The target, a bacterial PLD phosphodiesterase domain-containing protein: MRRVAMNNSKLFDNNSFYKAFECDLRRANQSVIIESPFITSRRMEHLLPILIKLRRKGVRVVVNTRNPEEHNEEYMIQAEEAVAAMQSIGIKVLYTVKHHRKLAIIDEGVLWEGSLNILSQGDSCEVMRRTYSNDLAEGMLRFIGASRWQR

The starting design, a 68-residue minibinder: GLEALWRAERKSVRQAYADLARDLEAAGDSDDEVIKQIAKTYFDVQEKLRDDYGRLKKELEALIAAAQ

Structure prediction before any mutation:
Amino acid sequence: MRRVAMNNSKLFDNNSFYKAFECDLRRANQSVIIESPFITSRRMEHLLPILIKLRRKGVRVVVNTRNPEEHNEEYMIQAEEAVAAMQSIGIKVLYTVKHHRKLAIIDEGVLWEGSLNILSQGDSCEVMRRTYSNDLAEGMLRFIGASRWQR
Amino acid sequence: GLEALWRAERKSVRQAYADLARDLEAAGDSDDEVIKQIAKTYFDVQEKLRDDYGRLKKELEALIAAAQ
């Protein structure tokens, strides 16, 4: 008799997510994939110092998001600024039409998933799950077709 | 028109963040607070420009609407 072991899994809300996620980002050694349909300037300003250090360490960073032109004017402007900032430091930015996933996969072994737009700043009621599992992280990479984004 | 000015402004934004990348490269492995301040400076300038442009655009749209 075997139950699914979720001991390497933890839940976070909109108050506890940001610090925990940024801690995981700082520890990345190989790769970071982030999927967020919305990106805001304030969130990017906060994350950029962390992302620059990752890029200087040789960590591969890929962001998949909604094309900025899909947003209304105000969000389009913020997304364009954030994409420009990310591209300027060597982050690969991909667009998916009607993108709505909220995922992060770090070093093919840390999986973040839930309701919270990882690259935007908000105060809405959210839930995020972090799972330490190579199997689940790699499974998600295959499911979204992301394995070749990092080459 | 306003649309053409908007497109030119967006090209300037892309150049501003390319300049940010060059400044961050020049700063190297500086203290975290220096890196944060460089980034903050660029984002603050872009926020002010965006706000000023948005205000002027709304003022022009209101003048056009009033003339009709």
């Amino acid at each position: 008799m075997r139950r699914v072991a979720m001991n390497n899994s933890k839940l976070f809300d909109n108050n506890s997510f940001y610090k925990a996620f940024e801690c995981d980002l700082r520890r990345a050694n190989q790769s970071v994939i982030i999927e967020s349909p919305f990106i805001t300037s304030r969130r990017m300003e906060h994350l950029l110092p962390i992302l620059i250090k990752l890029r200087r360490k040789g960590v591969r960073v890929v962001v998949n998001t909604r094309n900025p032109e899909e947003h209304n004017e105000e969000y389009m402007i913020q997304a364009e600024e954030a994409v420009a900032a990310m591209q300027s430091i060597g982050i690969k930015v991909l667009y998916t039409v009607k993108h709505h996933r909220k995922l992060a996969i770090i070093d093919e072994g840390v999986l973040w998933e839930g309701s919270l737009n990882i690259l935007s700043q908000g105060d809405s009621c959210e839930v995020m799950r972090r799972t330490y599992s190579n199997d689940l992280a790699e499974g998600m990479l295959r499911f979204i077709g992301a394995s070749r984004w990092q080459r | 028109g306003l649309e053409a000015l908007w497109r030119a402004e967006r090209k300037s934004v892309r150049q501003a963040y390319a300049d940010l990348a060059r400044d961050l490269e020049a700063a190297g492995d500086s203290d975290d607070e220096v890196i944060k301040q460089i980034a903050k400076t660029y984002f603050d300038v872009q926020e002010k420009l965006r706000d000023d442009y948005g205000r002027l655009k709304k003022e022009l749209e209101a003048l056009i609407a009033a003339a009709q």

The binder's two helices lie across a helical site on the target. There, Leu48, Pro49, Ile52 and Ala85 offer nonpolar surface, Lys53 and Arg56 form a basic edge, and Glu73, Glu74, Glu80 and Glu81 surround Ile77 with negative charge. All structures and outcomes here are computational predictions, not measurements. Each round changes the running best binder, initially the starting design.

Round 1: What does Arg50Thr do in the second helix?

Result: It scores below the start and is dropped. Arg50 rests on the target's Ile77 and forms a salt bridge with its Glu81. Threonine lacks both reach and charge, which may be why the variant cannot be placed reliably.

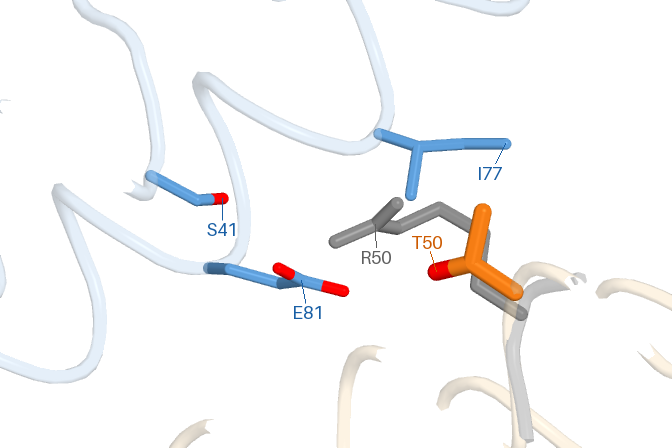
Arg50Thr overlaid on the earlier pose, with the old side chain gray, the new one orange and target Ser41, Ile77 and Glu81 blue. In every panel, a dashed line is a polar contact in that particular model; the discussion ignores those that don't recur across predictions.

Round 2: How does Asp29Pro/Phe43Tyr fare?

Result: The pair underperforms in silico, so the start stays. Asp29, in the loop, has no stable target contact, whereas Phe43, in the second helix, nestles among the target's Ser41, Met44, Glu45 and Leu48. The variant's binding mode is uncertain, and neither change can be blamed alone.

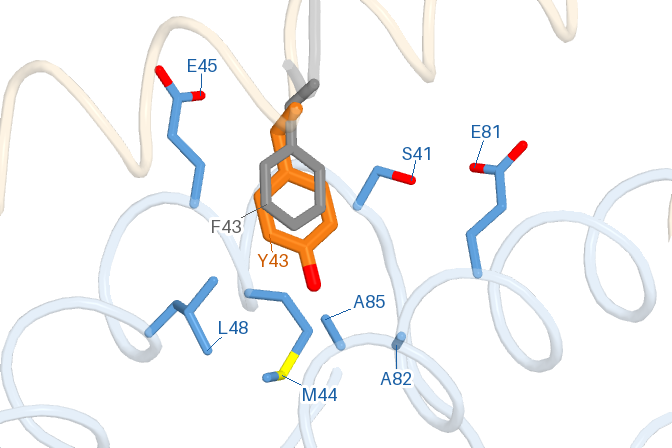
Phe43Tyr among target Ser41, Met44, Glu45 and Leu48.

Round 3: What about Arg50Asn?

Result: This is a poorer predicted binder than the start and is set aside. No dependable complex emerges. Asparagine is polar but short and neutral, so it presumably cannot replace arginine's pairing with target Glu81.

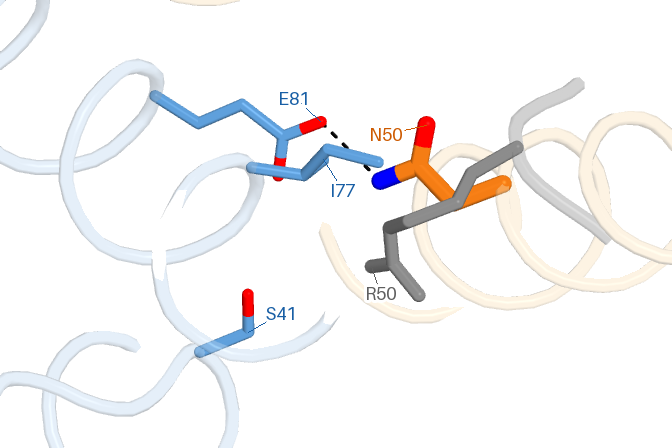
Arg50Asn near target Ser41, Ile77 and Glu81.

Round 4: What follows from Glu47Tyr in the second helix?

Result: It is predicted to bind worse, leaving the start in place. Glu47 forms a salt bridge with target Arg42. Losing that charge may be the cost, though the model is too uncertain to show what tyrosine does.

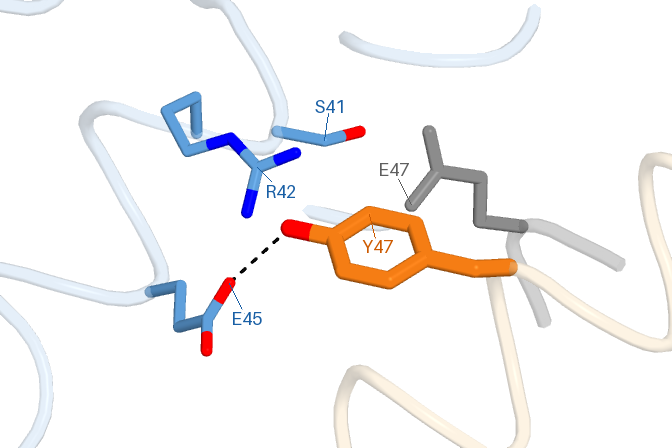
Glu47Tyr beside target Ser41, Arg42 and Glu45.

Round 5: How does Val13Gln in the first helix compare?

Result: It scores far above the start and becomes the running best. Valine lies against target Glu81, while glutamine only grazes that residue and Ile77. Binder Leu20 and Ile35 gain contacts with target Ala85 and Ile52, respectively, and binder Tyr17 leaves target Glu81 and Ala85. A polar side chain may suit these acidic surroundings and let the helices settle differently.

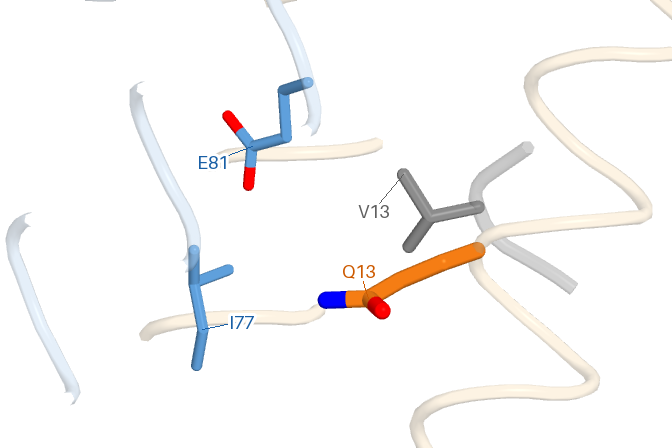
Val13Gln near target Ile77 and Glu81.

Round 6: What happens with Gly28Ser/Arg50Tyr?

Result: The pair is far inferior by the score and is discarded. In the running best, loop residue Gly28 makes a backbone hydrogen bond to target Arg56, and Arg50 pairs with target Glu81. Either interaction could suffer, but the variant has no trustworthy placement to inspect.

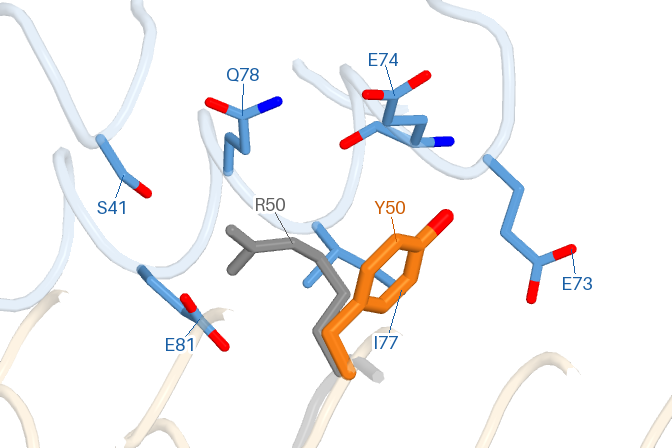
Arg50Tyr with target Glu73, Ile77, Gln78 and Glu81.

Round 7: Where does Phe43Ile rank?

Result: It falls far below the running best in score and is not kept. The phenylalanine ring spans the target's Ser41, Met44, Glu45 and Ala82. Isoleucine yields no clear docking arrangement, suggesting that hydrophobicity without the ring's size and shape is insufficient.

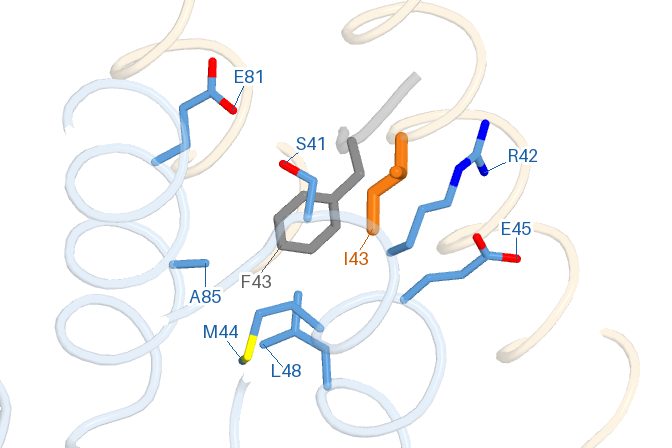
Phe43Ile among target Ser41, Met44, Glu45 and Leu48.

Round 8: What does Ala21Val do in the first helix?

Result: It is predicted to bind better and is carried forward. Alanine has no lasting target contact, and valine just brushes target Ser88. The benefit may be indirect: binder Phe43 adds contacts with target Glu81 and Ala85, and binder Asp44 gains a salt bridge to target Arg42.

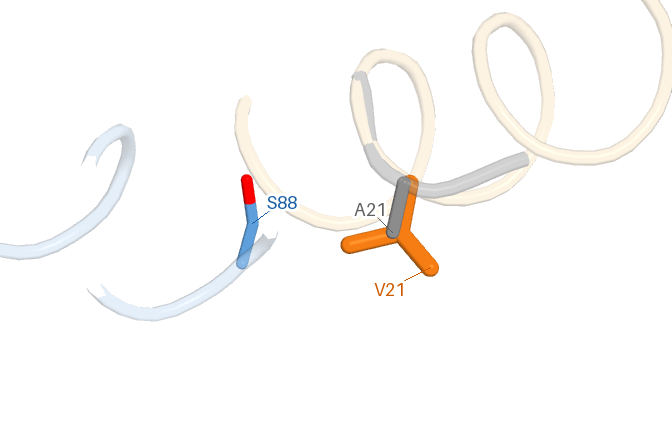
Ala21Val beside target Ser88.

Round 9: How does Gln46His in the second helix fare?

Result: It underperforms in silico by a wide margin and is dropped. Glutamine leans on target Glu81, but histidine finds no steady partner and the binder shifts. Binder Tyr17 trades target Ala84 and Ser88 for Glu81 and Ala85, while binder Trp6 loses target Met76. The rigid ring may fit this spot poorly.

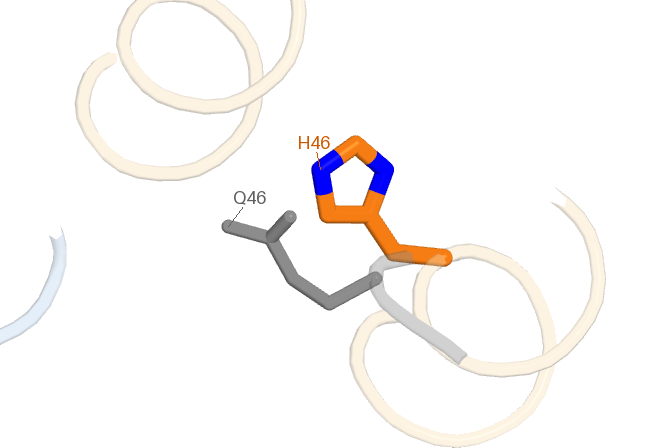
Gln46His, with the old binder overlaid on the new pose and no target residue near enough to draw.

Round 10: What comes of Glu9Phe in the first helix?

Result: The variant is superior by the score and takes over as the running best. Glutamate has no consistent contact, whereas phenylalanine covers target Ile77, although binder Trp6 loosens from target Met76 and Ile77. Both nonpolar packing and the removal of a negative charge near an acidic surface could help.

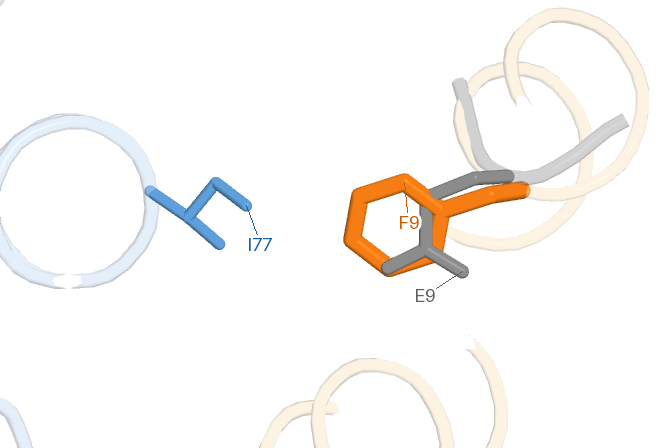
Glu9Phe beside target Ile77.

Round 11: What about Phe43Lys/Lys57Arg, both in the second helix?

Result: This is a far poorer predicted binder and is rejected. Its position on the target is unresolved. Arginine could in principle preserve Lys57's salt bridge to target Glu73, so replacing the well-packed Phe43 with a charge seems the likelier cause, though neither change is tested alone.

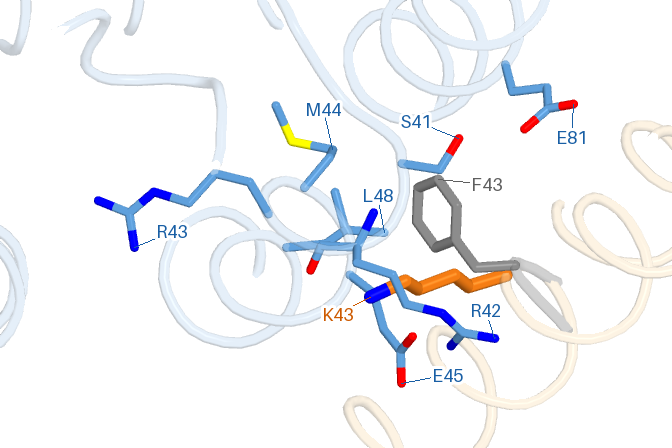
Phe43Lys overlaid on the earlier pose, near target Ser41, Met44, Glu45 and Leu48.

Round 12: How does Trp6Glu/Ala39Val compare?

Result: It scores about level with the running best, which stays. Glutamate gives up Trp6's faint contacts with target Glu73, Met76 and Ile77. In the second helix, valine keeps Ala39's contacts with target Leu48 and Pro49 and adds Glu45. The two effects may be small or may cancel.

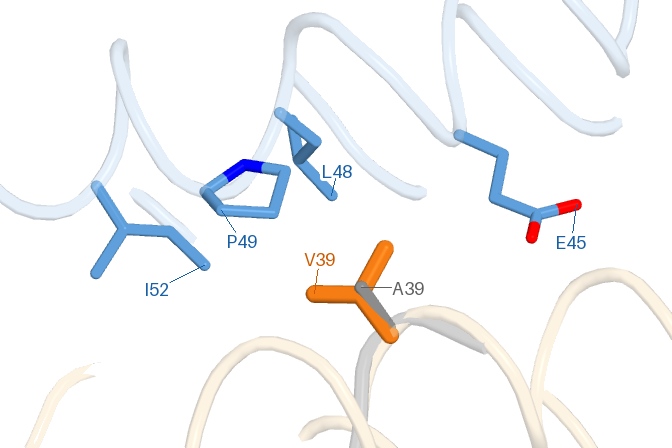
Ala39Val with target Glu45, Leu48, Pro49 and Ile52.

Round 13: What happens with Tyr17Thr/Gly54Leu, one in each helix?

Result: The pair outperforms the running best in silico, and both changes are kept. Threonine only skims target Ala84 and Ser88, where tyrosine packs. Leucine reaches target Glu73 and Glu74, where glycine offers no contact. That added surface plausibly helps, but the credit cannot be divided.

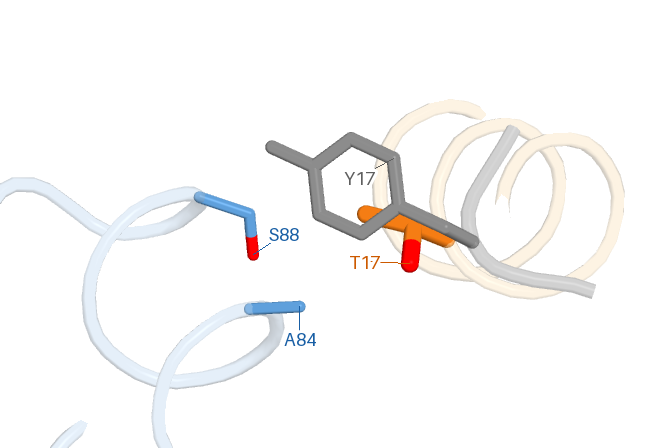
Tyr17Thr near target Ala84 and Ser88.

Round 14: What does Asp44Met do in the second helix?

Result: Predicted binding is essentially unchanged, so Asp44 stays. Methionine removes a like charge close to target Glu45 but makes no stable contact of its own. That repulsion appears to cost little.

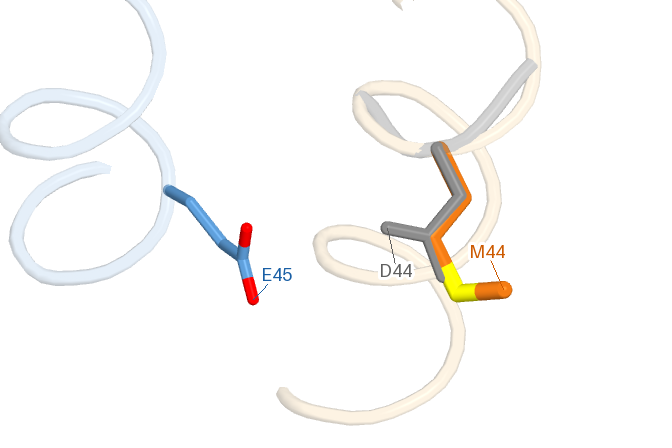
Asp44Met beside target Glu45.

Round 15: How does Arg50Tyr fare on its own?

Result: It is inferior by the score and is not adopted. Tyrosine retains target Ile77 and hydrogen-bonds to Glu73, but gives up arginine's contact with Gln78 and salt bridge with Glu81. Binder Tyr53 and Leu54 also lose contacts. The new bond apparently does not repay these losses.

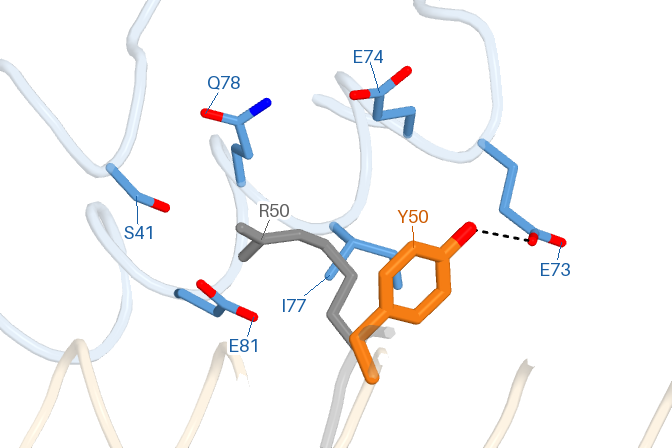
Arg50Tyr among target Glu73, Ile77, Gln78 and Glu81.

Round 16: What follows from Leu54Met?

Result: The score is about the same, and leucine remains. Both side chains lie against target Glu73 and Glu74, suggesting that either nonpolar shape serves.

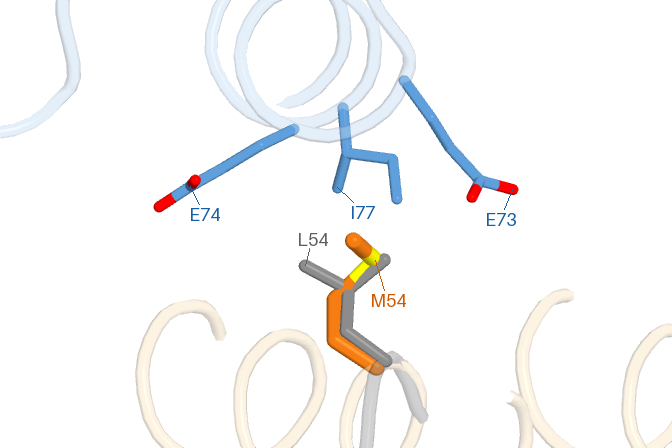
Leu54Met near target Glu73, Glu74 and Ile77.

Round 17: Where does Arg50Phe rank?

Result: It scores below the running best and is dropped. The ring meets target Glu73 and Ile77 but cannot form the salt bridge to Glu81, and binder Tyr53 and Leu54 lose their packing. As with the other replacements here, the missing positive charge is a likely factor.

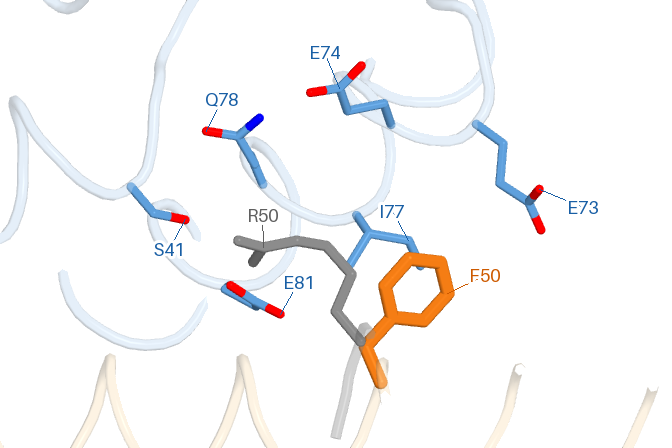
Arg50Phe with target Glu73, Ile77, Gln78 and Glu81.

Round 18: What about Gln46Ser?

Result: It roughly ties in silico, so glutamine is retained. Serine still touches target Glu81, although binder Arg10 loses its salt bridge to target Glu80. This position seems to accept a small polar group more readily than histidine's ring.

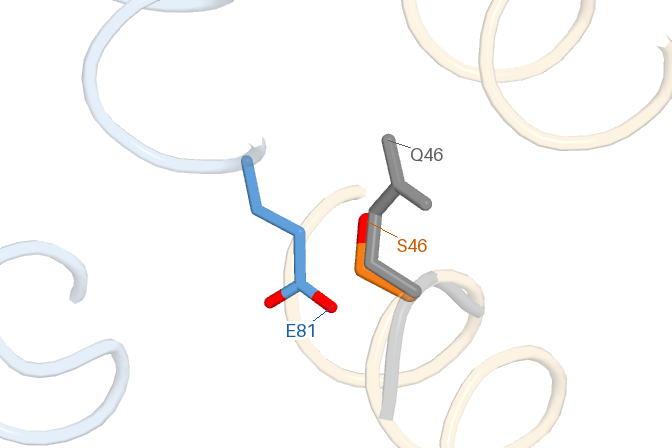
Gln46Ser beside target Glu81.

The overall best design comes from round 13 and carries Glu9Phe/Val13Gln/Tyr17Thr/Ala21Val/Gly54Leu. It is predicted to bind far better than the start, with a confidently modelled interface.

Its sequence: GLEALWRAFRKSQRQATADLVRDLEAAGDSDDEVIKQIAKTYFDVQEKLRDDYLRLKKELEALIAAAQ

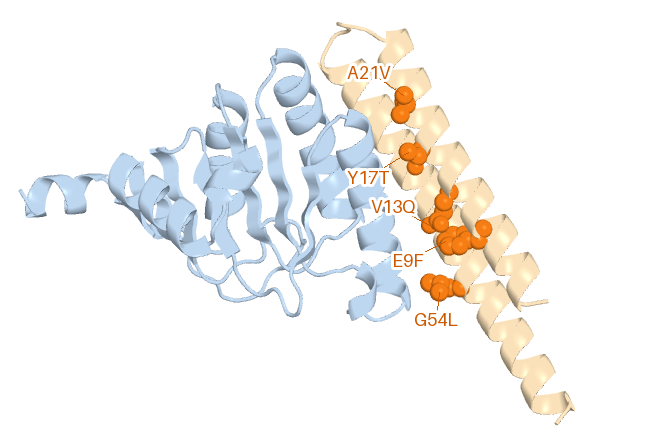
The final complex, with the target pale blue, the binder pale orange and side chains that differ from the start as orange spheres.

What does this target want from a binder? The predictions favor two anchors on the second helix: phenylalanine at 43, seated by target Met44, Leu48 and Ala82, and arginine at 50, crossing target Ile77 to pair with Glu81. They also favor polar glutamine at 13, valine at 21 and an aromatic ring at 9 against target Ile77. Leucine or methionine suits 54, alongside threonine at 17, and glutamine or serine suits 46. In the model, binder Leu20, Leu24, Ile35 and Ala39 cover nonpolar surface, while Arg10, Asp32 and Lys57 complement the charges of target Glu80, Lys53 and Glu73, respectively. The predictions argue against replacing Phe43, putting short neutral or aromatic residues at 50, and introducing histidine at 46 or tyrosine at 47.